Target, addiction module antitoxin: MESMKLLKTLMSIKRLCVKYEIRVLKEYKKNYKKLTLKEKDLVDEIVYRLSNNETLERKYKDHKLKGEFKELRECHVKPDLLLIYQKQDDKLILTCINIGSHSELF

Starting nanobody binder, numbered sequentially along the chain: QWQLVESGGGLVQAGGSLRLSCTASGFTLDNNNAGWYRQTAGNEREWVAFIIGEELTLYADSVKGRFTISRDNAKNTVYLQMNSLKPEDTAVYYCAASRGFPGPHRHWGQGTPVTVSS

Computed backbone of the complex, before any changes:
């Protein structure tokens, strides 16, 4: 039991060793400043987890955008607080493109 | 009131190059996202390239490696450098800008025709 848990932990740590450089665009910075402290904490936790190559739980509705933006992703930090980001696996770069409500972004 | 004006189109031989420009007036491209689209007669507009902020660029597969989108915020202008042109690139090229990302484009230019002869 103990060695099985240790093995699962080591496999999880090995997977989490893949780390993405975080970059942020000017529009993300601008809209981030308007967020509440609680919202900043929530989005920072999500960005940190994504930069460590974690898969988000279903409630965050993390998915690819469509059409010309199919290289980009959206997730719901809150039901109406959306993170628009790009994750470039070949370059290990995570770019925070924009943050805001559906009406602000769409 | 608000305008996007494209320029730089024309006739060019296959293998040649053109640089398209799109200048905004009545609004600032500084925080807007801009893109290029193209259209042939009887077809839907086709996306070509998009620039988000100052440096994030996206390209349609058909133009990757040949076309480069860029911007100059001091001139309120977006560029499309088109190299290694093919007859299939013949179209009217439209500039578009949006207020938010990834929101719908709110501004479109009138288009600049490009003809690539074989």
């Amino acid at each position: 039991m103990e060695s099985m848990k240790l093995l699962k932990t080591l496999m999880s740590i090995k997977r989490l060793c893949v780390k993405y450089e975080i970059r942020v665009l000017k529009e993300y910075k601008k809209n981030y400043k308007k967020l509440t402290l609680k919202e900043k904490d929530l989005v920072d936790e999500i960005v940190y987890r994504l930069s460590n190559n974690e898969t988000l739980e279903r409630k965050y509705k993390d998915h690819k955008l469509k059409g010309e933006f199919k290289e980009l992703r959206e997730c719901h930090v809150k039901p109406d607080l959306l993170l628009i980001y790009q994750k470039q696996d070949d370059k290990l770069i995570l770019t925070c493109i924009n943050i805001g409500s559906h009406s602000e972004l769409f | 009131q608000w305008q996007l004006v494209e320029s730089g189109g024309g006739l060019v031989q296959a293998g040649g190059s053109l640089r398209l420009s799109c200048t905004a007036s009545g609004f600032t491209l500084d925080n807007n996202n801009a893109g290029w689209y193209r259209q042939t007669a009887g077809n839907e507009r086709e996306w070509v390239a998009f620039i988000i902020g100052e440096e994030l660029t996206l390209y349609a597969d058909s133009v990757k490696g040949r076309f480069t989108i860029s911007r100059d915020n001091a001139k309120n202008t977006v560029y499309l450098q088109m190299n290694s042109l093919k007859p299939e690139d013949t179209a009217v090229y439209y500039c578009a800008a949006s207020r938010g990302f990834p929101g719908p484009h709110r501004h479109w230019g009138q288009g600049t025709p490009v003809t690539v002869s074989s």

All structures and binding effects here are computed estimates that only experiments could confirm.

Is the binder's triple substitution p.Asn31Arg/p.Leu56Trp/p.Phe101His bad news for binding?

Result: Neither good nor bad, as predicted, so the starting design remains the baseline. Binder Trp56 and His101 gain hydrogen bonds to target Gln86 and Glu74, respectively. However, the pose shifts, His101 loses phenylalanine's contacts with target Phe69, Leu72 and Ile97, and binder Arg31 nears the like-charged target Lys34. Gains and losses may cancel.

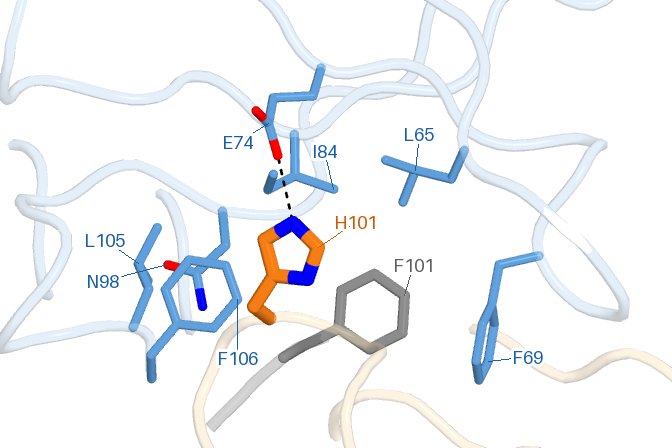
The p.Phe101His substitution, old side chain gray and new orange, with target residues including Phe69, Glu74 and Leu105 in blue. Only one of the repeated predictions is pictured each time, with dashes for its possible hydrogen bonds; the text follows the consensus of the predictions, so the two can differ.

How would you evaluate the effect of p.Phe50Tyr on affinity?

Result: No discernible effect is predicted, and the baseline stays. Either CDR2 ring rests against target Phe69, and the added hydroxyl appears to find no partner.

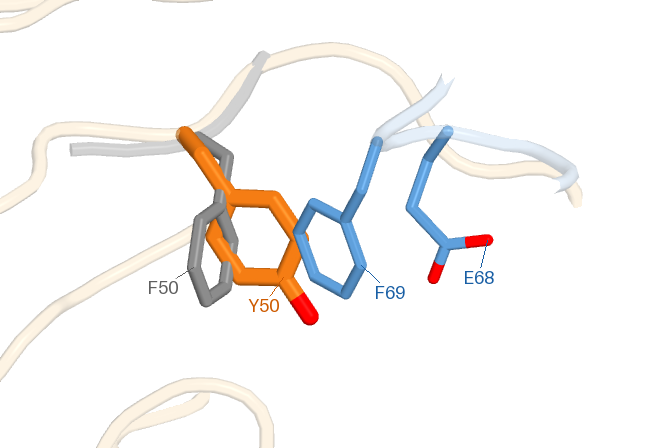
The p.Phe50Tyr substitution beside target Glu68 and Phe69.

What consequence does p.Gly103Met have for binding?

Result: Modelled binding is essentially unchanged, so glycine stays. This CDR3 position loses its backbone hydrogen bond to target Leu105, and methionine finds no lasting contact. A new hydrogen bond from binder Glu54 to the backbone of target Lys26 may compensate.

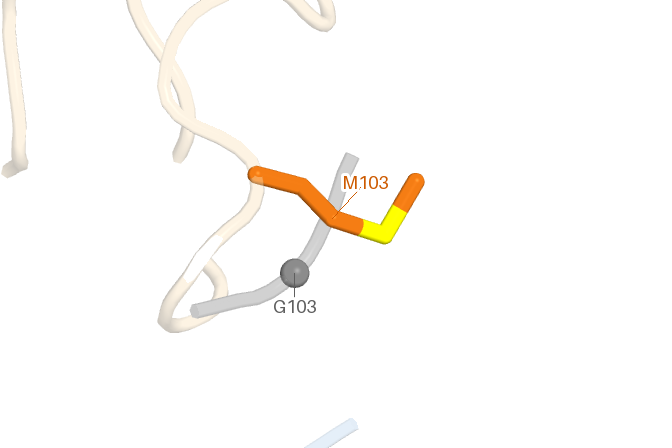
The p.Gly103Met substitution, with the old binder overlaid on the new pose.

Can you tell me what p.Phe50Tyr/p.Phe101Tyr/p.Gly103Tyr does to affinity?

Result: It lowers predicted affinity and is dropped. Binder Tyr50 and Tyr101 keep the phenylalanines' partners, while Tyr103 lies along target Glu104, Leu105 and Phe106, hydrogen-bonding to the backbone. Placing the hydroxyl of Tyr101 among nonpolar side chains may be costly, but this round cannot isolate the cause.

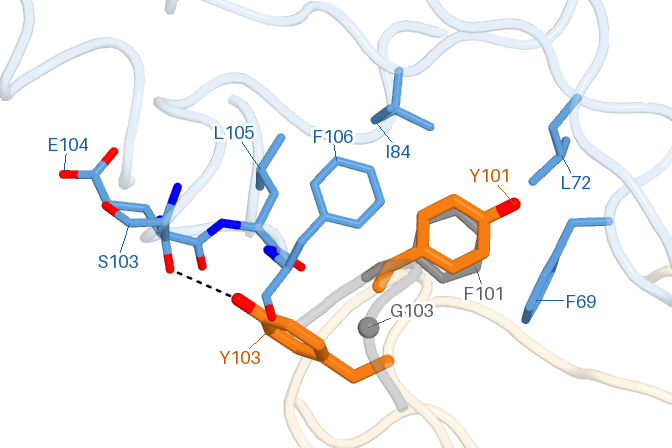
The p.Phe101Tyr/p.Gly103Tyr substitutions near target Phe69, Ile84, Glu104, Leu105 and Phe106.

In your opinion, does p.Pro104Leu push affinity up or down?

Result: Neither direction, the prediction suggests, and the baseline holds. Leucine settles against target Phe106, which proline only grazed, and binder Arg106 gains a salt bridge to target Glu68. Losing the backbone bond between binder Gly103 and target Leu105 may offset this.

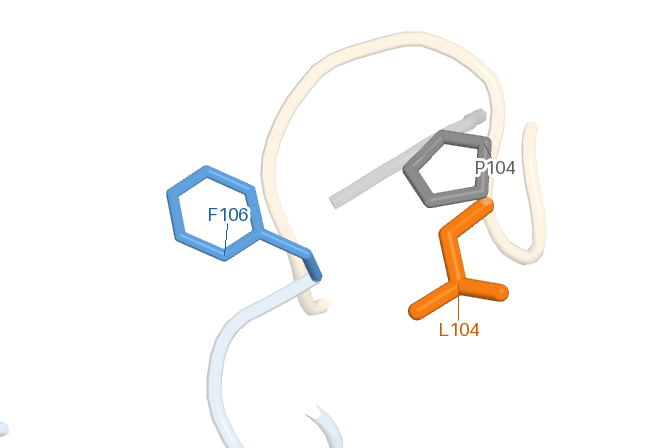
The p.Pro104Leu substitution beside target Phe106.

May I ask whether p.Pro102Trp is bad news for binding?

Result: No, it is predicted to be neutral, and it is not adopted. Tryptophan retains proline's contacts with target Leu65, Phe69 and Phe106 but gives up Ile84 and Leu105. The larger ring seems to redistribute the CDR3 contacts without improving the fit.

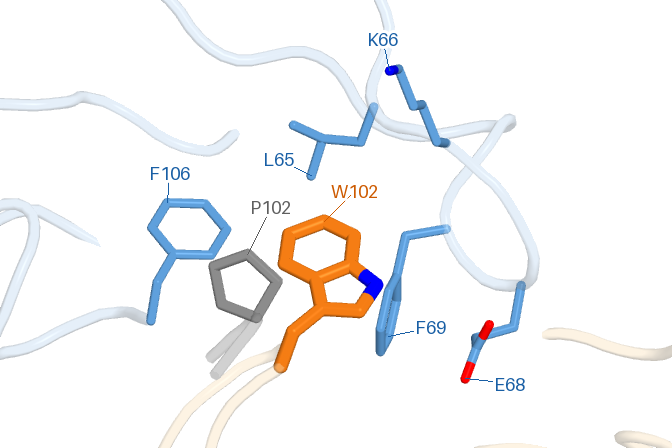
The p.Pro102Trp substitution near target Leu65, Phe69 and Phe106, with the old binder overlaid on the new pose.

What is your evaluation of the effect of p.Gly103Pro on affinity?

Result: Predicted affinity increases, and this becomes the baseline. Proline lacks glycine's backbone bond to target Leu105 and has no persistent partner itself, though binder Leu58 now reaches target Phe69. Since proline restricts the backbone, it may hold CDR3 in a favorable shape, which methionine could not enforce.

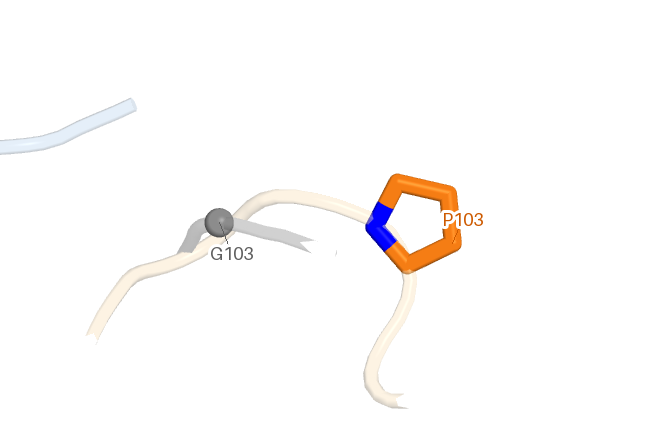
The p.Gly103Pro substitution, with the old binder overlaid on the new pose.

What follows for binding from p.Pro102Asp?

Result: Computed binding becomes stronger, and Asp102 joins Pro103 in the baseline. Aspartate touches target Phe106, as the proline it replaces did, while binder Asp61 loses a salt bridge to target Lys70. These contacts do not explain the gain.

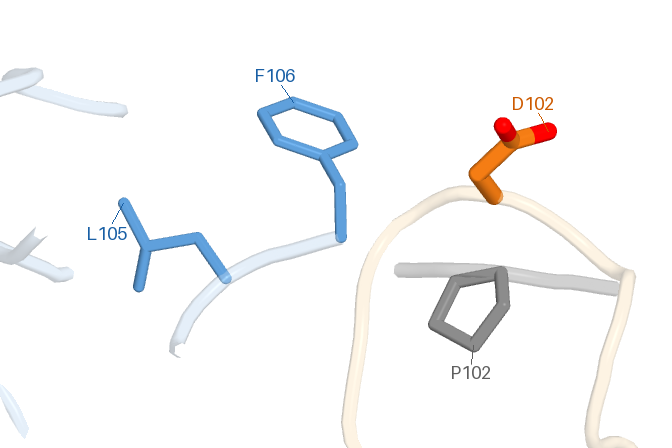
The p.Pro102Asp substitution beside target Leu105 and Phe106.

What does p.Asp102Ile do to affinity for the target?

Result: It lowers the computed affinity, so aspartate stays. Both side chains meet target Phe106, leaving the cause unclear. A greasier residue is not automatically better beside an aromatic ring, and branched isoleucine may suit this loop less well.

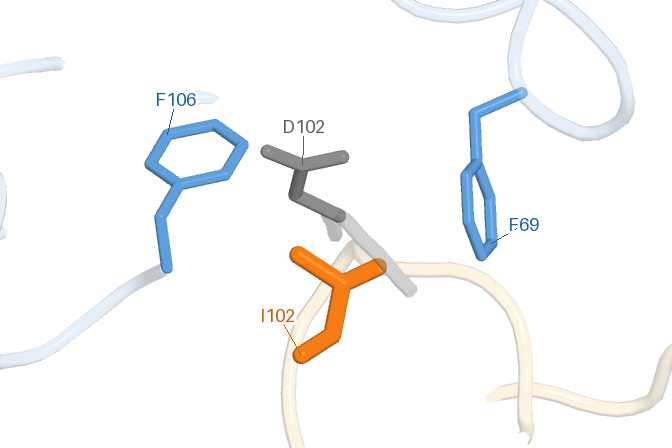
The p.Asp102Ile substitution with target Phe69 and Phe106.

Would you say p.Ser98Gly/p.Pro104Ser/p.His105Lys pushes affinity up or down?

Result: Up, by prediction, and all three substitutions enter the baseline. None of the replaced residues held a stable target contact, whereas binder Lys105 hydrogen-bonds to the backbone of target Phe106. Lysine's reach may help, but binder Gly98 and Ser104 could also act through loop shape, so the credit cannot be divided.

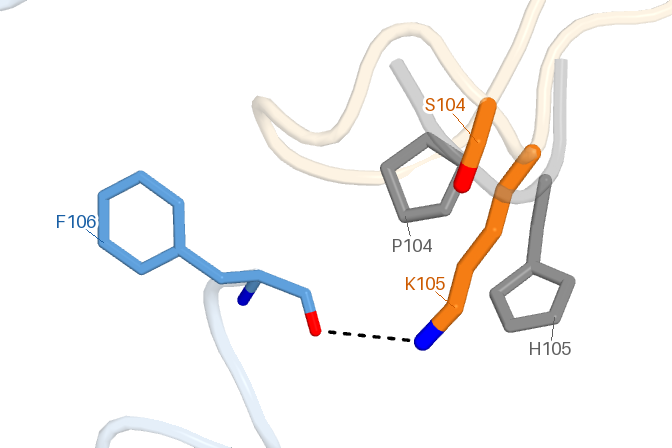
The p.Pro104Ser/p.His105Lys substitutions with target Phe106.

If you don't mind my asking, is p.Phe101Trp bad news for binding?

Result: Yes, very bad news for predicted binding, and it is discarded. Binder Phe101 nestles among target Phe69, Leu72, Ile84 and Phe106 while its backbone bonds to target Leu105. Tryptophan also reaches target Ile97 but loses that bond, and binder Leu58 and Asp102 part from target Phe69 and Phe106, respectively. Its bulk probably disturbs the surrounding fit.

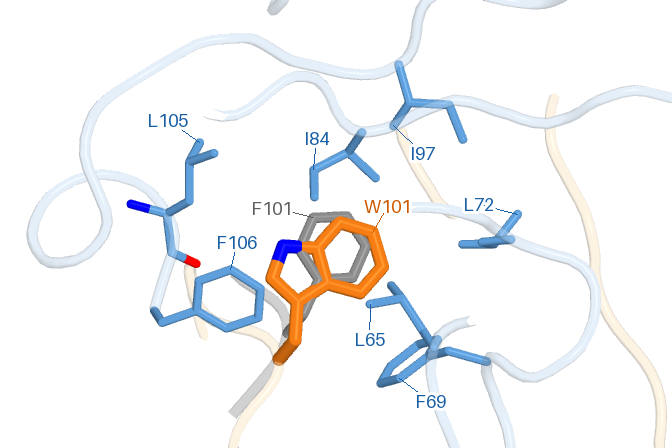
The p.Phe101Trp substitution among target Phe69, Leu72, Ile84, Ile97, Leu105 and Phe106.

How do you assess the effect of p.Asn32Tyr on affinity?

Result: Modelled affinity shows no discernible change, and the baseline stands. Neither residue at this CDR1 position engages the target consistently, so the ring probably has nothing to contribute.

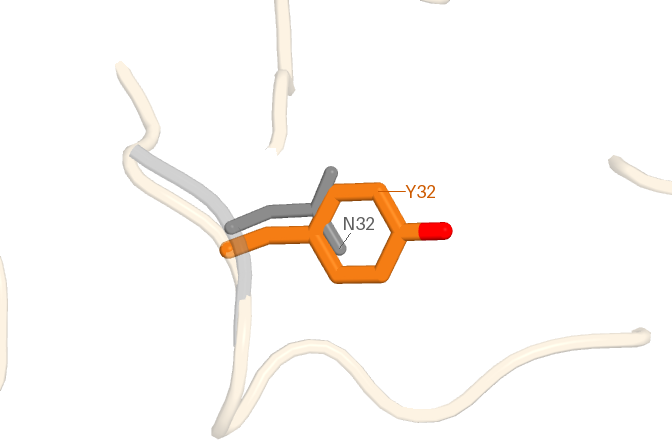
The p.Asn32Tyr substitution in the binder.

What consequence does p.Asn31Asp have for binding?

Result: Practically none is predicted, and asparagine remains. It only brushes target Glu27, and aspartate puts a like charge near that residue. Any repulsion seems minor, perhaps because water screens it at the edge of the interface.

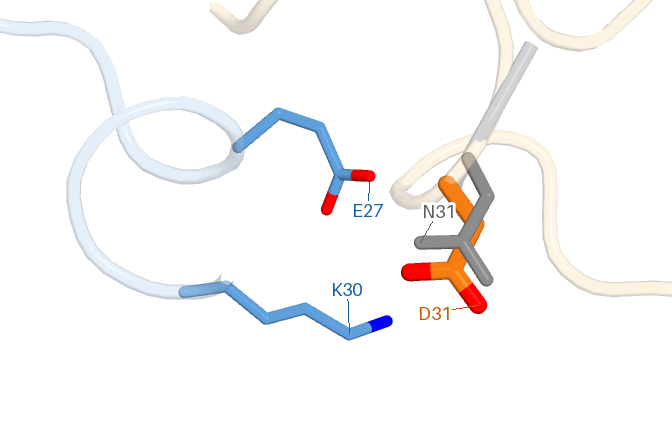
The p.Asn31Asp substitution near target Glu27 and Lys30.

Tell me, what does p.Phe101Tyr do to affinity on its own?

Result: It lowers expected affinity, so phenylalanine stays. Tyrosine keeps the backbone bond to target Leu105, hydrogen-bonds to target Asn98 and reaches Leu65 and Ile97, but leaves Leu72. The new bond may not repay the cost of stripping water from the hydroxyl.

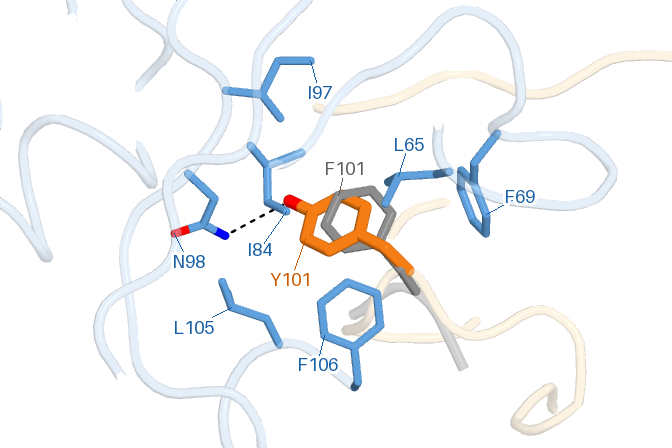
The p.Phe101Tyr substitution among target Leu65, Phe69, Ile97, Asn98 and Leu105.

Which way, in your view, does p.Leu58Lys push affinity?

Result: Sharply down in the prediction, and leucine is retained. This CDR2 leucine lies against target Phe69, Glu71 and Leu72. Lysine trades that packing for a salt bridge to Glu71, while binder Lys64 loses its own bridge to the same glutamate and binder Leu56 leaves target Gln86 and Thr95. Nonpolar contact is apparently sacrificed for no net gain in charge pairing.

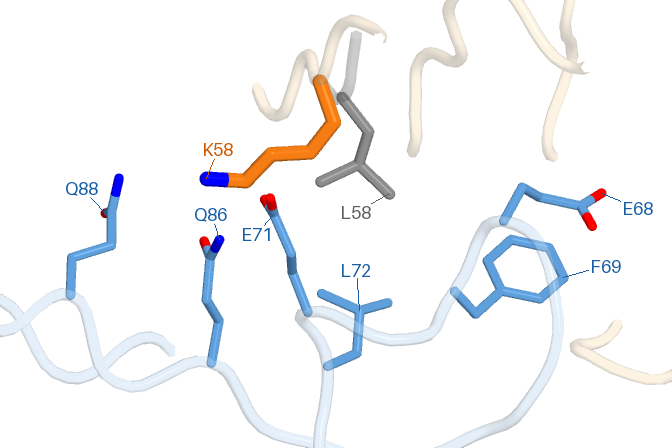
The p.Leu58Lys substitution near target Phe69, Glu71, Leu72 and Gln86.

Does p.Ile52Val/p.Asp102Asn/p.Arg106Lys spell bad news for binding?

Result: Yes, modelled binding weakens, and the baseline is kept. Binder Val52 still meets target Phe69 and adds Leu72, binder Asn102 still touches target Phe106, and binder Lys106 preserves the salt bridge to target Glu68. Binder Leu58 slips off target Phe69, which may matter, but no single substitution can be blamed.

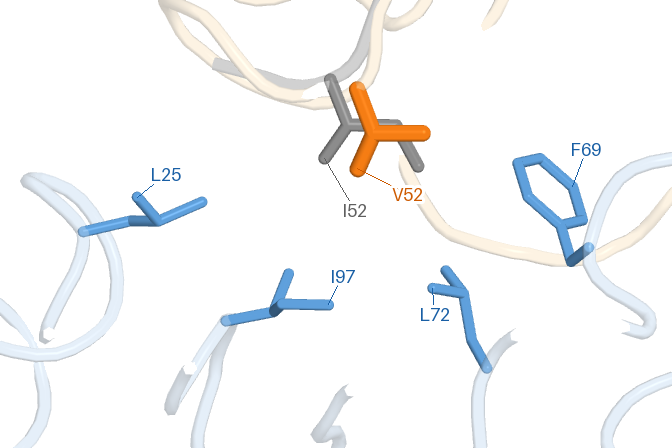
The p.Ile52Val substitution with target Leu25, Phe69, Leu72 and Ile97.

How would you judge the effect of p.Leu56Tyr/p.Gly100Met/p.Phe101Tyr on affinity?

Result: Predicted affinity decreases greatly, and the set is dropped. Binder Tyr56 adds a hydrogen bond to target Gln86, and binder Met100 leans on target Leu105 and Phe106. Yet binder Tyr101 again leaves target Leu72, and binder Ile52 and Leu58 both lose target Phe69. Tyr101 was unfavorable alone, and the other enlargements may compound the misfit.

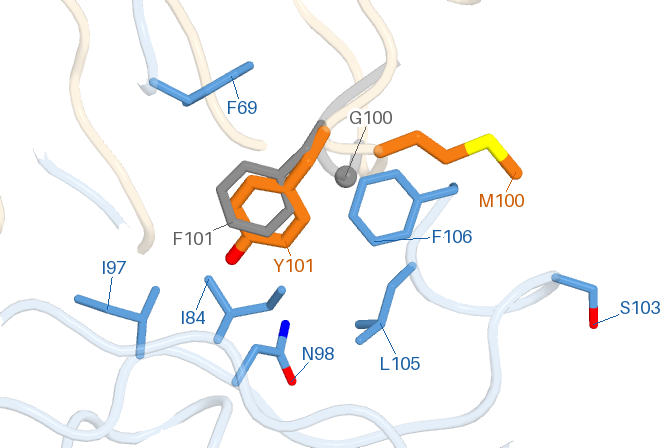
The p.Gly100Met/p.Phe101Tyr substitutions near target Phe69, Asn98, Leu105 and Phe106.

What does p.Leu56Asn mean for binding?

Result: Computed binding becomes weaker, so leucine stays. Binder Leu56 spans target Leu25, Gln86, Thr95 and Ile97, whereas asparagine rests only against Leu25 and hydrogen-bonds to Gln86. That bond and a salt bridge from binder Glu54 to target Lys26 seem unable to replace the lost packing.

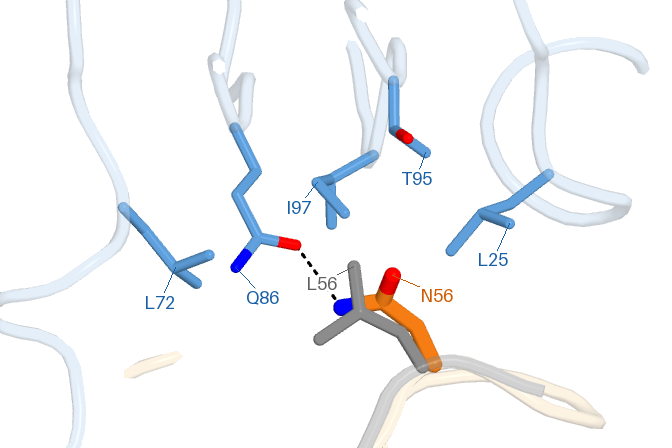
The p.Leu56Asn substitution with target Leu25, Gln86, Thr95 and Ile97.

The best design overall carries p.Ser98Gly/p.Pro102Asp/p.Gly103Pro/p.Pro104Ser/p.His105Lys, all in CDR3, and is predicted to bind far better than the start.

Final sequence: QWQLVESGGGLVQAGGSLRLSCTASGFTLDNNNAGWYRQTAGNEREWVAFIIGEELTLYADSVKGRFTISRDNAKNTVYLQMNSLKPEDTAVYYCAAGRGFDPSKRHWGQGTPVTVSS

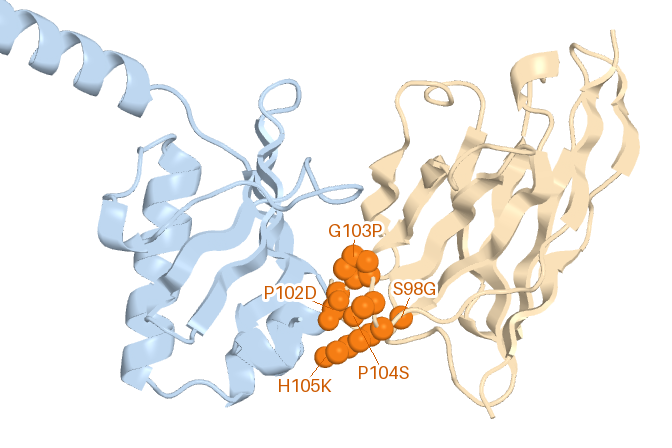
The final complex, target pale blue and binder pale orange, with side chains that differ from the start as orange spheres.

What does this target want from a binder?

The predictions favor close nonpolar cover of target Phe69, Leu72 and Ile84, supplied by binder Phe50, Ile52, Leu58 and Phe101, with binder Leu56 extending it to target Leu25 and Ile97. Around this core, binder Tyr37, Trp47 and Arg106 engage target Glu68, and binder Lys64 pairs with target Glu71. In the binder's CDR3 they favor Asp102, a rigid Pro103 and the combination of Gly98, Ser104 and Lys105, with the loop hydrogen-bonding to the target's C-terminal backbone.

They disfavor a larger or hydroxylated ring at binder position 101, isoleucine at 102, and trading the leucines at 56 and 58 for polar or charged residues, even when a new hydrogen bond or salt bridge appears.